The target was a fibronectin type III domain-containing protein from a Saprospiraceae bacterium, possibly a single domain of it: MKQFIIILLCSMHLNAWSIDPPKNVTAVEVTTTTALIIWDEVDQYCNYLLRYRIRISPGVYAEWEPWQNYNGGQFNSHLFENLEPATFYQYEIFTSIRKENSQIVTNWFETK

The starting design was an 82-residue helical minibinder: DEQDEEEEERDAQEFLRLFHDLFQAIQGNNSAQQRALNRAFKAKAQALLQRIRAATGDRGARRQITRELRELYEEYLRAVAQ

Here is the predicted structure of the unmutated complex.
């Protein structure tokens, strides 16, 4: 079983040439009107695209705000501003290099 | 109480504004000569972010860390200005 797992992990690394999504994406220092999104730093210049929307109720969402294109090869954070207090937000982020996009990471936060 | 929560909110927003402003200034400064400077200041700011996150509930420490970030931002602006 351990040998089979090692072979499987090696097979997954053969596909490592595809773009990895941002890792450990989370919201920190959330206030009534702001949220700082952070993720792991990478050694490669890339763009990050982020967007957010309000969750009105479970399963019901406002329209997405437009994608924000962030050339963040040296940067691993983004500040959402002008948010509504006491409001649940969903956000999405992915990495983009030369027209190739990673999988989308989805997460949530609630303003104070 | 409500006053304490409002002060904590203002303090957190000040830190986040300074952090954002510093990173925006670094992003706007793409000269090859200043890449090492920018990397050093980014690393220092990220260390301050880690410190303030570890200081949750300690308003004195969080205020001190915010002062350090303000000083760092002002130092950066001086380093890249005439």
């Amino acid at each position: 079983m351990k040998q089979f797992i090692i072979i499987l992990l090696c097979s997954m690394h053969l596909n490592a040439w595809s773009i990895d999504p941002p890792k450990n994406v989370t919201a920190v220092e959330v206030t009534t009107t702001t949220a700082l999104i952070i993720w792991d730093e990478v050694d490669q210049y890339c763009n990050y695209l982020l967007r957010y929307r309000i969750r009105i109720s479970p399963g019901v969402y406002a329209e997405w705000e437009p994608w924000q294109n962030y050339n963040g090869g040296q940067f691993n954070s983004h500040l959402f501003e002008n948010l509504e207090p006491a409001t649940f937000y969903q956000y999405e982020i992915f990495t983009s290099i030369r027209k190739e996009n990673s999988q989308i990471v989805t997460n949530w936060f609630e303003t104070k | 109480d409500e006053q304490d929560e409002e002060e904590e909110e203002r303090d957190a927003q000040e830190f986040l504004r300074l952090f954002h402003d510093l990173f925006q200034a670094i992003q706007g400064n793409n000269s090859a000569q200043q890449r090492a400077l920018n990397r050093a200041f980014k690393a220092k700011a990220q260390a301050l972010l880690q410190r303030i996150r570890a200081a949750t509930g300690d308003r004195g420490a969080r205020r001190q860390i915010t002062r350090e970030l303000r000083e760092l931002y002002e130092e950066y602006l001086r380093a890249v200005a005439q």

The site ran across target strand residues V28, L36 and L79, with loops on either side. One flank offered the polar T31, T32 and T33 and the acidic E29 and E81, while the other held E41, Q74, N76 and the aromatic F75. Binder helices 1 and 2 covered this surface, and helix 3 reached in with R62. All the structures and binding calls here were computed, and none was measured.

Each design was made from the best one so far, called the parent, and compared with it.

## Design 1: Q13Y/K42I

Scored against the target, Q13Y/K42I gave a predicted loss in affinity. In the parent, Q13 on helix 1 had packed on target T31 and hydrogen-bonded to T33. K42 on helix 2 had formed a salt bridge with target E41, bonded to the Q74 backbone and lain against Q74 and F75. The variant could not be placed reliably. Isoleucine has neither charge nor a side-chain donor, and tyrosine is much bulkier than glutamine, so either could have been responsible.

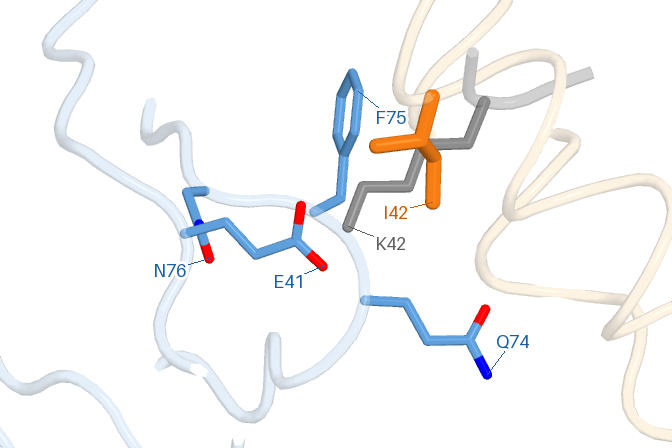
K42I beside target E41, Q74, F75 and N76, with the old side chain gray, the new one orange and the target's residues blue. Only one of the repeated predictions is pictured each time, with dashes for its possible hydrogen bonds; the text follows the consensus of the predictions, so the two can differ.

## Design 2: E9D/F23I

The E9D/F23I variant was predicted to bind far more strongly than the parent. Both positions lay on helix 1. D9 kept the glutamate's packing on target T31 and T32 and its hydrogen bonds to the T32 side chain and backbone. I23 rested on target F75, as phenylalanine had, and binder Q13 gained a bond to T32. The shorter acid may have seated the helix more snugly, but such similar contacts hardly explained so large a gain. This became the parent.

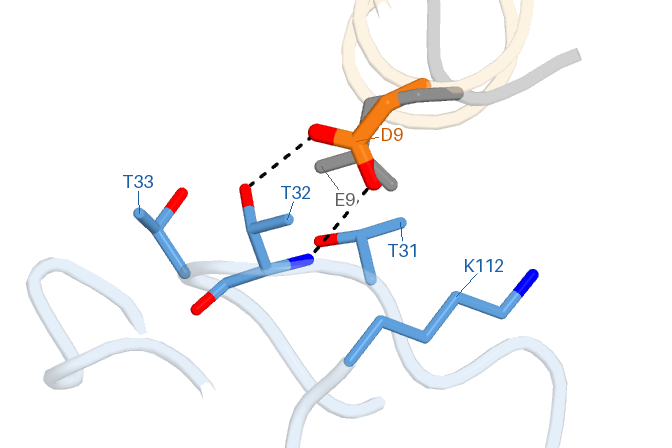
E9D with target T31, T32, T33 and K112.

## Design 3: D9S/L16R

In the model, D9S/L16R seemed highly unfavorable to binding. L16, midway along helix 1, had packed against target E29, L36 and L79, and no dependable pose emerged for the variant. Arginine might in principle pair with E29, but it also brought a charge to two leucines. Serine, meanwhile, was probably a poor substitute for the carboxylate that bonded to target T32.

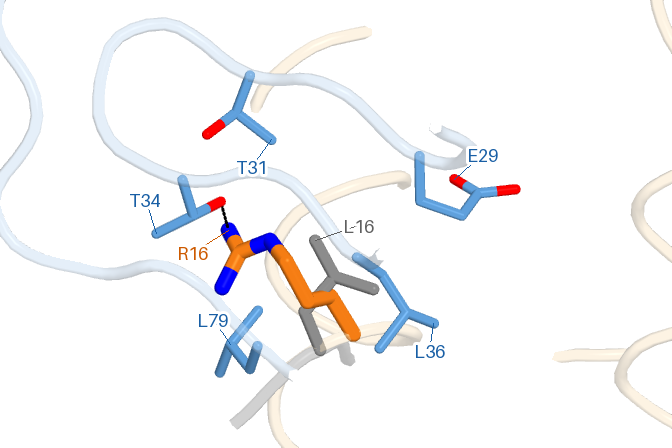
L16R among target E29, T31, T34, L36 and L79.

## Design 4: D9P/K42F

D9P/K42F was classed as strongly affinity-reducing in the prediction, and its placement was uncertain. Proline removed the side chain that bonded to target T32, and it tends to disrupt helices. Phenylalanine could conceivably pack on target F75, but could not replace lysine's bonds to E41 and the Q74 backbone.

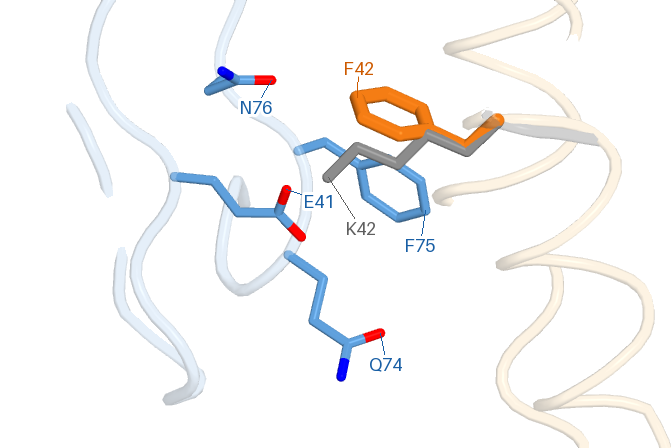
K42F laid onto the parent's pose, with target E41, Q74, F75 and N76.

## Design 5: Q13H/R62Y

For Q13H/R62Y, the computed call was binding much weakened relative to the parent. Q13 had been bonding to target T32 and T33, and R62 on helix 3 had paired with target E29. No convincing complex was found. Histidine's rigid ring may not have reached both threonines, and tyrosine gave up the positive charge facing E29.

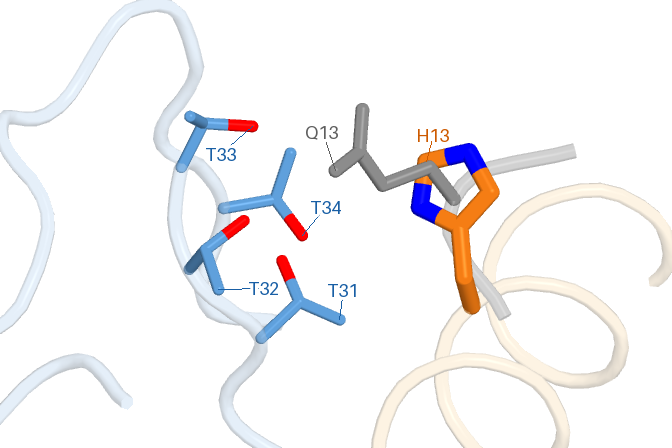
Q13H next to target T31, T32, T33 and T34.

## Design 6: D9P/I23T

Variant D9P/I23T showed a large loss in predicted affinity and had no trustworthy pose. The aspartate's bonds to target T32 were again unavailable, and threonine put a hydroxyl where isoleucine had met target F75. Proline had now appeared in two much poorer designs, which made it a suspect, although it was never tested alone.

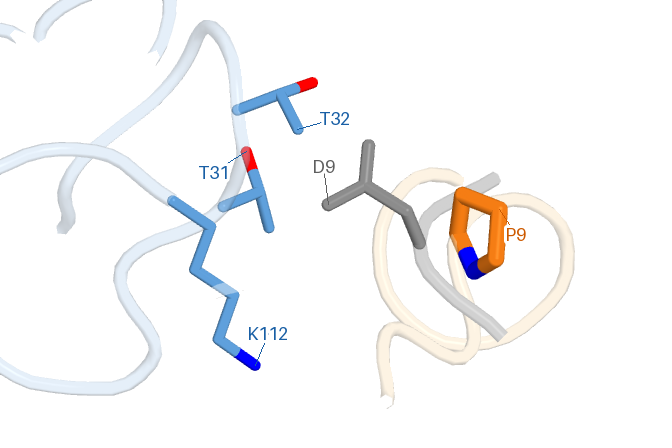
D9P overlaid on the parent's pose, near target T31, T32 and K112.

## Design 7: D9V/A12F

With D9V/A12F, modelled binding was far weaker than the parent's. Valine could not accept hydrogen bonds from target T32 as aspartate could. A12, a turn further along helix 1, had only grazed target T31, and a phenyl ring there may have crowded the loop. Without a reliable pose, a clash remained conjecture.

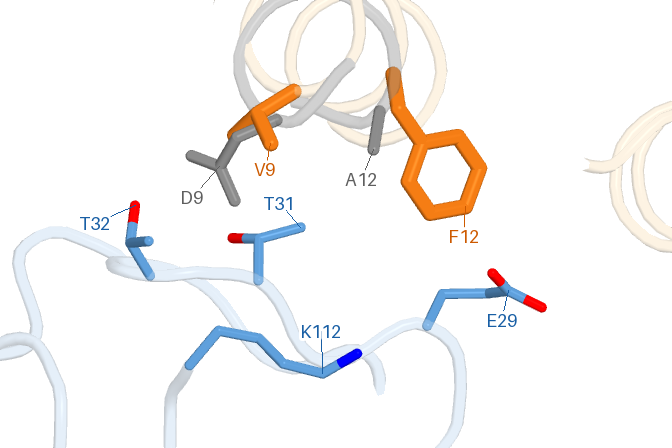
D9V and A12F facing target E29, T31, T32 and K112.

## Design 8: R39A/R53Y

Placed in the parent, R39A/R53Y appeared very unfavorable to predicted binding, leaving the docking unresolved. Both arginines were on helix 2. R39 had made no consistent target contact, whereas R53 had lain across target V28 and E29. A long, flexible cation plausibly suited that mix of hydrocarbon and acid better than a stiff ring did. The pair also removed two positive charges opposite an acidic site.

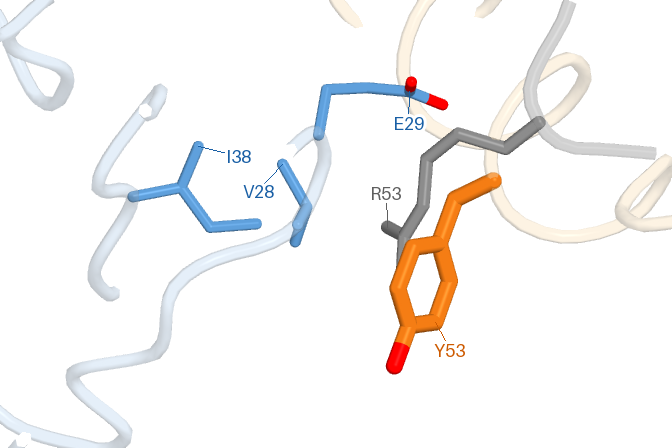
R53Y alongside target V28, E29 and I38.

## Design 9: D9A/F19Y

The prediction put D9A/F19Y down as sharply affinity-reducing, with no well-defined binding mode. Alanine stripped away the group that bonded to target T32. F19 on helix 1 had packed on target L36, and tyrosine's added hydroxyl may have lacked a partner in that nonpolar spot.

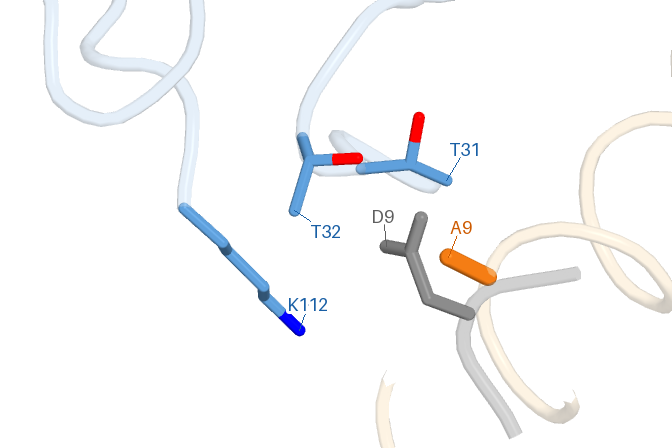
D9A with target T31, T32 and K112.

## Design 10: I23G/Q50A

For I23G/Q50A, predicted binding improved relative to the parent. Glycine only brushed target F75, where isoleucine had packed, but binder F19 and L22 now met that ring. Binder Q27 left F75 and gained contact with target Q74, while binder Q46 lost its bond to target N76. Position 50 on helix 2 had no persistent contact before or after. Removing a side chain may have let F75 settle among its other neighbors, though alanine's preference for helices could also have helped. Both mutations were carried forward.

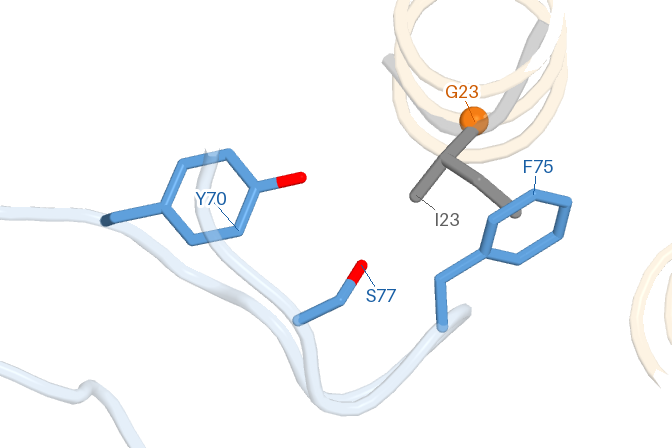
I23G near target Y70, F75 and S77.

## Design 11: L16F/Q27L

L16F/Q27L came out with a steep drop in computed affinity and could not be docked with confidence. Phenylalanine preserved the hydrophobic character at 16 but may have been too big for the space against target E29, L36 and L79. Q27, at the end of helix 1, had touched target N71 and Q74, polar company that probably suited glutamine better than leucine.

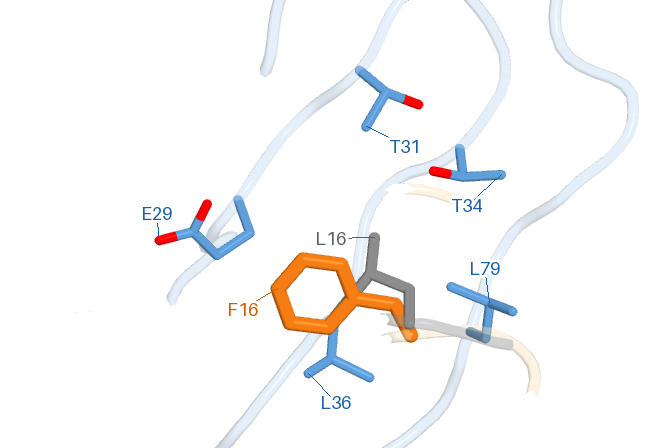
L16F among target E29, T31, T34, L36 and L79.

## Design 12: K42N/R62Q

The K42N/R62Q variant was expected to bind much less strongly than the parent, and its pose was unsettled. K42 had paired with target E41 and bonded to the G73 and Q74 backbone, while R62 had paired with target E29. Both replacements were polar but shorter and neutral, suggesting that charge or reach mattered at one position at least.

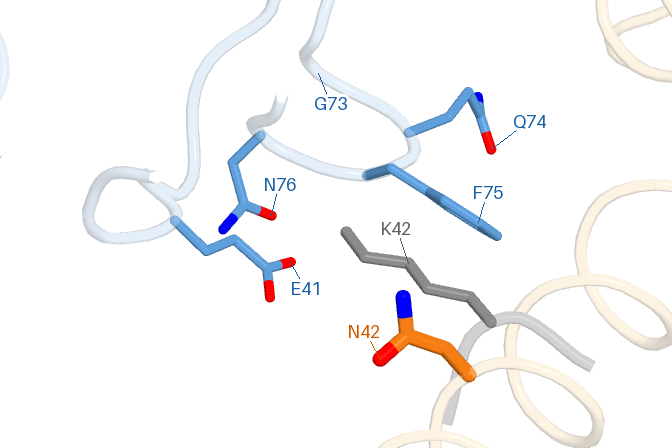
K42N superimposed on the parent's pose, with target E41, G73, Q74, F75 and N76.

## Design 13: L22Q/L49F

L22Q/L49F looked markedly unfavorable to binding in the calculation, which yielded no firm pose. L22 on helix 1 had packed on target F75, and L49 on helix 2 on target L36. Glutamine made the first contact polar and phenylalanine enlarged the second. Either might also have disturbed packing between the binder's own helices.

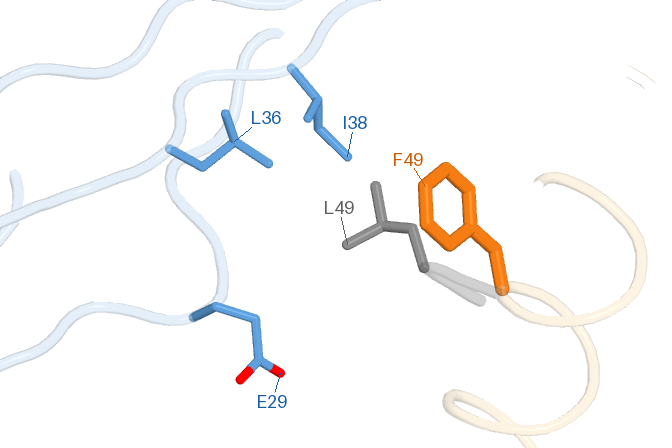
L49F laid onto the parent's pose, beside target E29, L36 and I38.

## Design 14: D9T/L16K

D9T/L16K fell into the strongly affinity-reducing class computationally, again without a credible placement. Threonine offered a hydroxyl in place of the carboxylate at target T32, and lysine brought a charge to target L36 and L79. This echoed D9S/L16R, and likewise could not separate the cost of losing the acid from that of burying a cation.

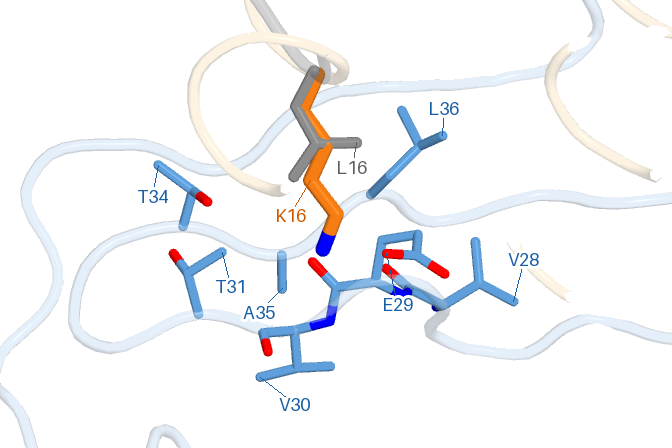
L16K with target V28, E29, V30, T31, T34, A35 and L36.

## Design 15: L16V/Q46Y

The call for L16V/Q46Y was greatly improved binding in the model. V16 kept leucine's contacts with target E29, L36 and L79 using a smaller side chain. On helix 2, Q46 had bonded to the target F75 backbone, whereas Y46 packed against F75 and N76 and bonded to the N76 backbone.

Binder K42 also gained a bond to target N76 and binder L49 reached target I38, while binder L22 and Q27 let go of F75 and Q74, respectively. Tyrosine plausibly suited this loop by offering both a ring and a hydroxyl, and valine may have allowed a closer approach. The pair went into the parent together.

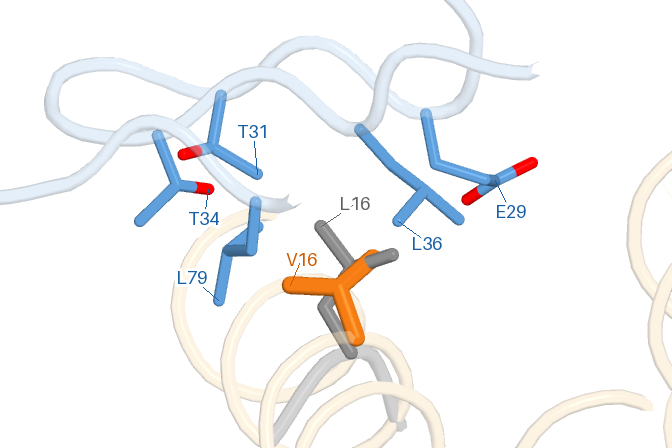
L16V against target E29, T31, T34, L36 and L79.

## Design 16: G23F/Q34N

Against the target, G23F/Q34N registered a loss in predicted affinity. The restored phenylalanine only skimmed target N76 and S77, and binder F19, K42 and Y46 all lost their packing on target F75, although binder L49 picked up target V28. Position 34 on helix 2 made no regular contact with either side chain. The added bulk at 23 probably displaced F75 from its partners.

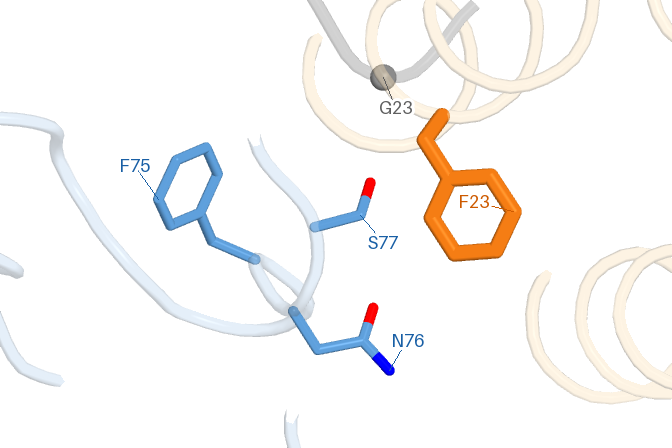
G23F beside target F75, N76 and S77.

## Design 17: F19L/G23F

F19L/G23F was modelled as binding less strongly than the parent. This time F23 did pack on target F75, but L19 touched only target L36, where F19 had spanned both. Binder Y46 lost F75, and binder L49 and R53 lost target I38 and E29, respectively. A ring at 23 apparently could not make up for these losses, though the smaller residue at 19 may have shared the blame.

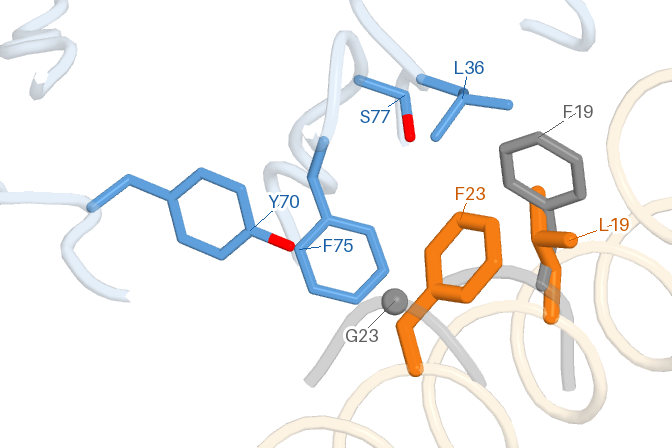
F19L and G23F with target L36, Y70, F75 and S77.

## Design 18: R10E/N30A

R10E/N30A seemed roughly inconsequential for predicted binding. Position 10 on helix 1 had no lasting target contact with either charge. N30, in the loop after that helix, had hydrogen-bonded to target Q74, and alanine gave up the contact. That peripheral bond was probably worth little, since water could replace it. The parent was kept.

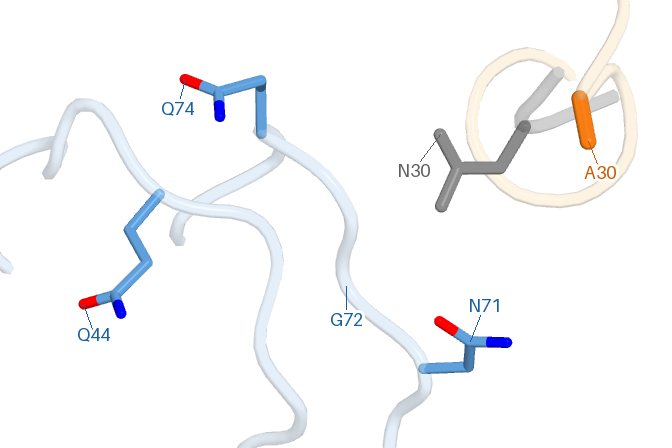
N30A near target Q44, N71, G72 and Q74.

## What the target wants

The best design overall was design 15, which carried E9D/L16V/F23G/Q46Y/Q50A relative to the start. It had a confidently modelled interface and was predicted to bind far better than the starting design.

Its sequence was: DEQDEEEEDRDAQEFVRLFHDLGQAIQGNNSAQQRALNRAFKAKAYALLARIRAATGDRGARRQITRELRELYEEYLRAVAQ

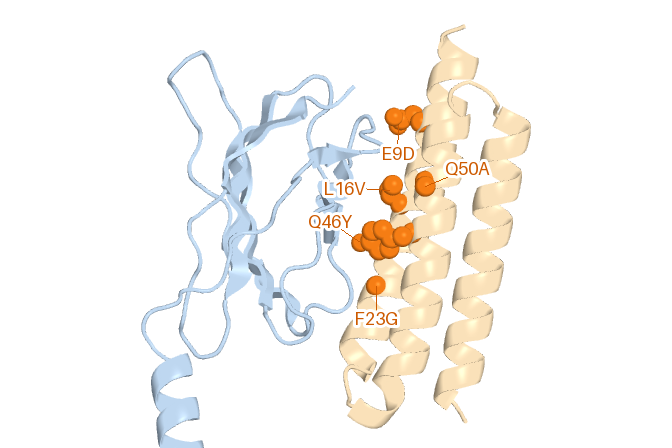
The whole final complex, with the target pale blue, the binder pale orange and side chains that differ from the start as orange spheres.

Mutations always came in pairs, so the preferences at single positions were inferences. In the center, the predictions favored modest aliphatic residues, with binder V16 on target L36 and L79 and binder L49 on target L36 and I38. Target F75 was best served by binder F19, I26 and Y46, together with the hydrocarbon stem of K42, while glycine at 23 left it room.

Around that core, the predictions favored an acid at binder position 9 for target T32, preferably aspartate, and glutamine at 13 for T31 and T33. They also favored long cations facing the target's acids: binder K42 at E41, and R53 and R62 at E29. Binder R17 paired with target E81 but was never varied, and positions 10 and 30 appeared tolerant.

The changes to avoid, on these predictions, were dropping the acid at 9, neutralizing 42 or 62, putting a charge or a ring at 16, and adding bulk at 12, 23 or 49.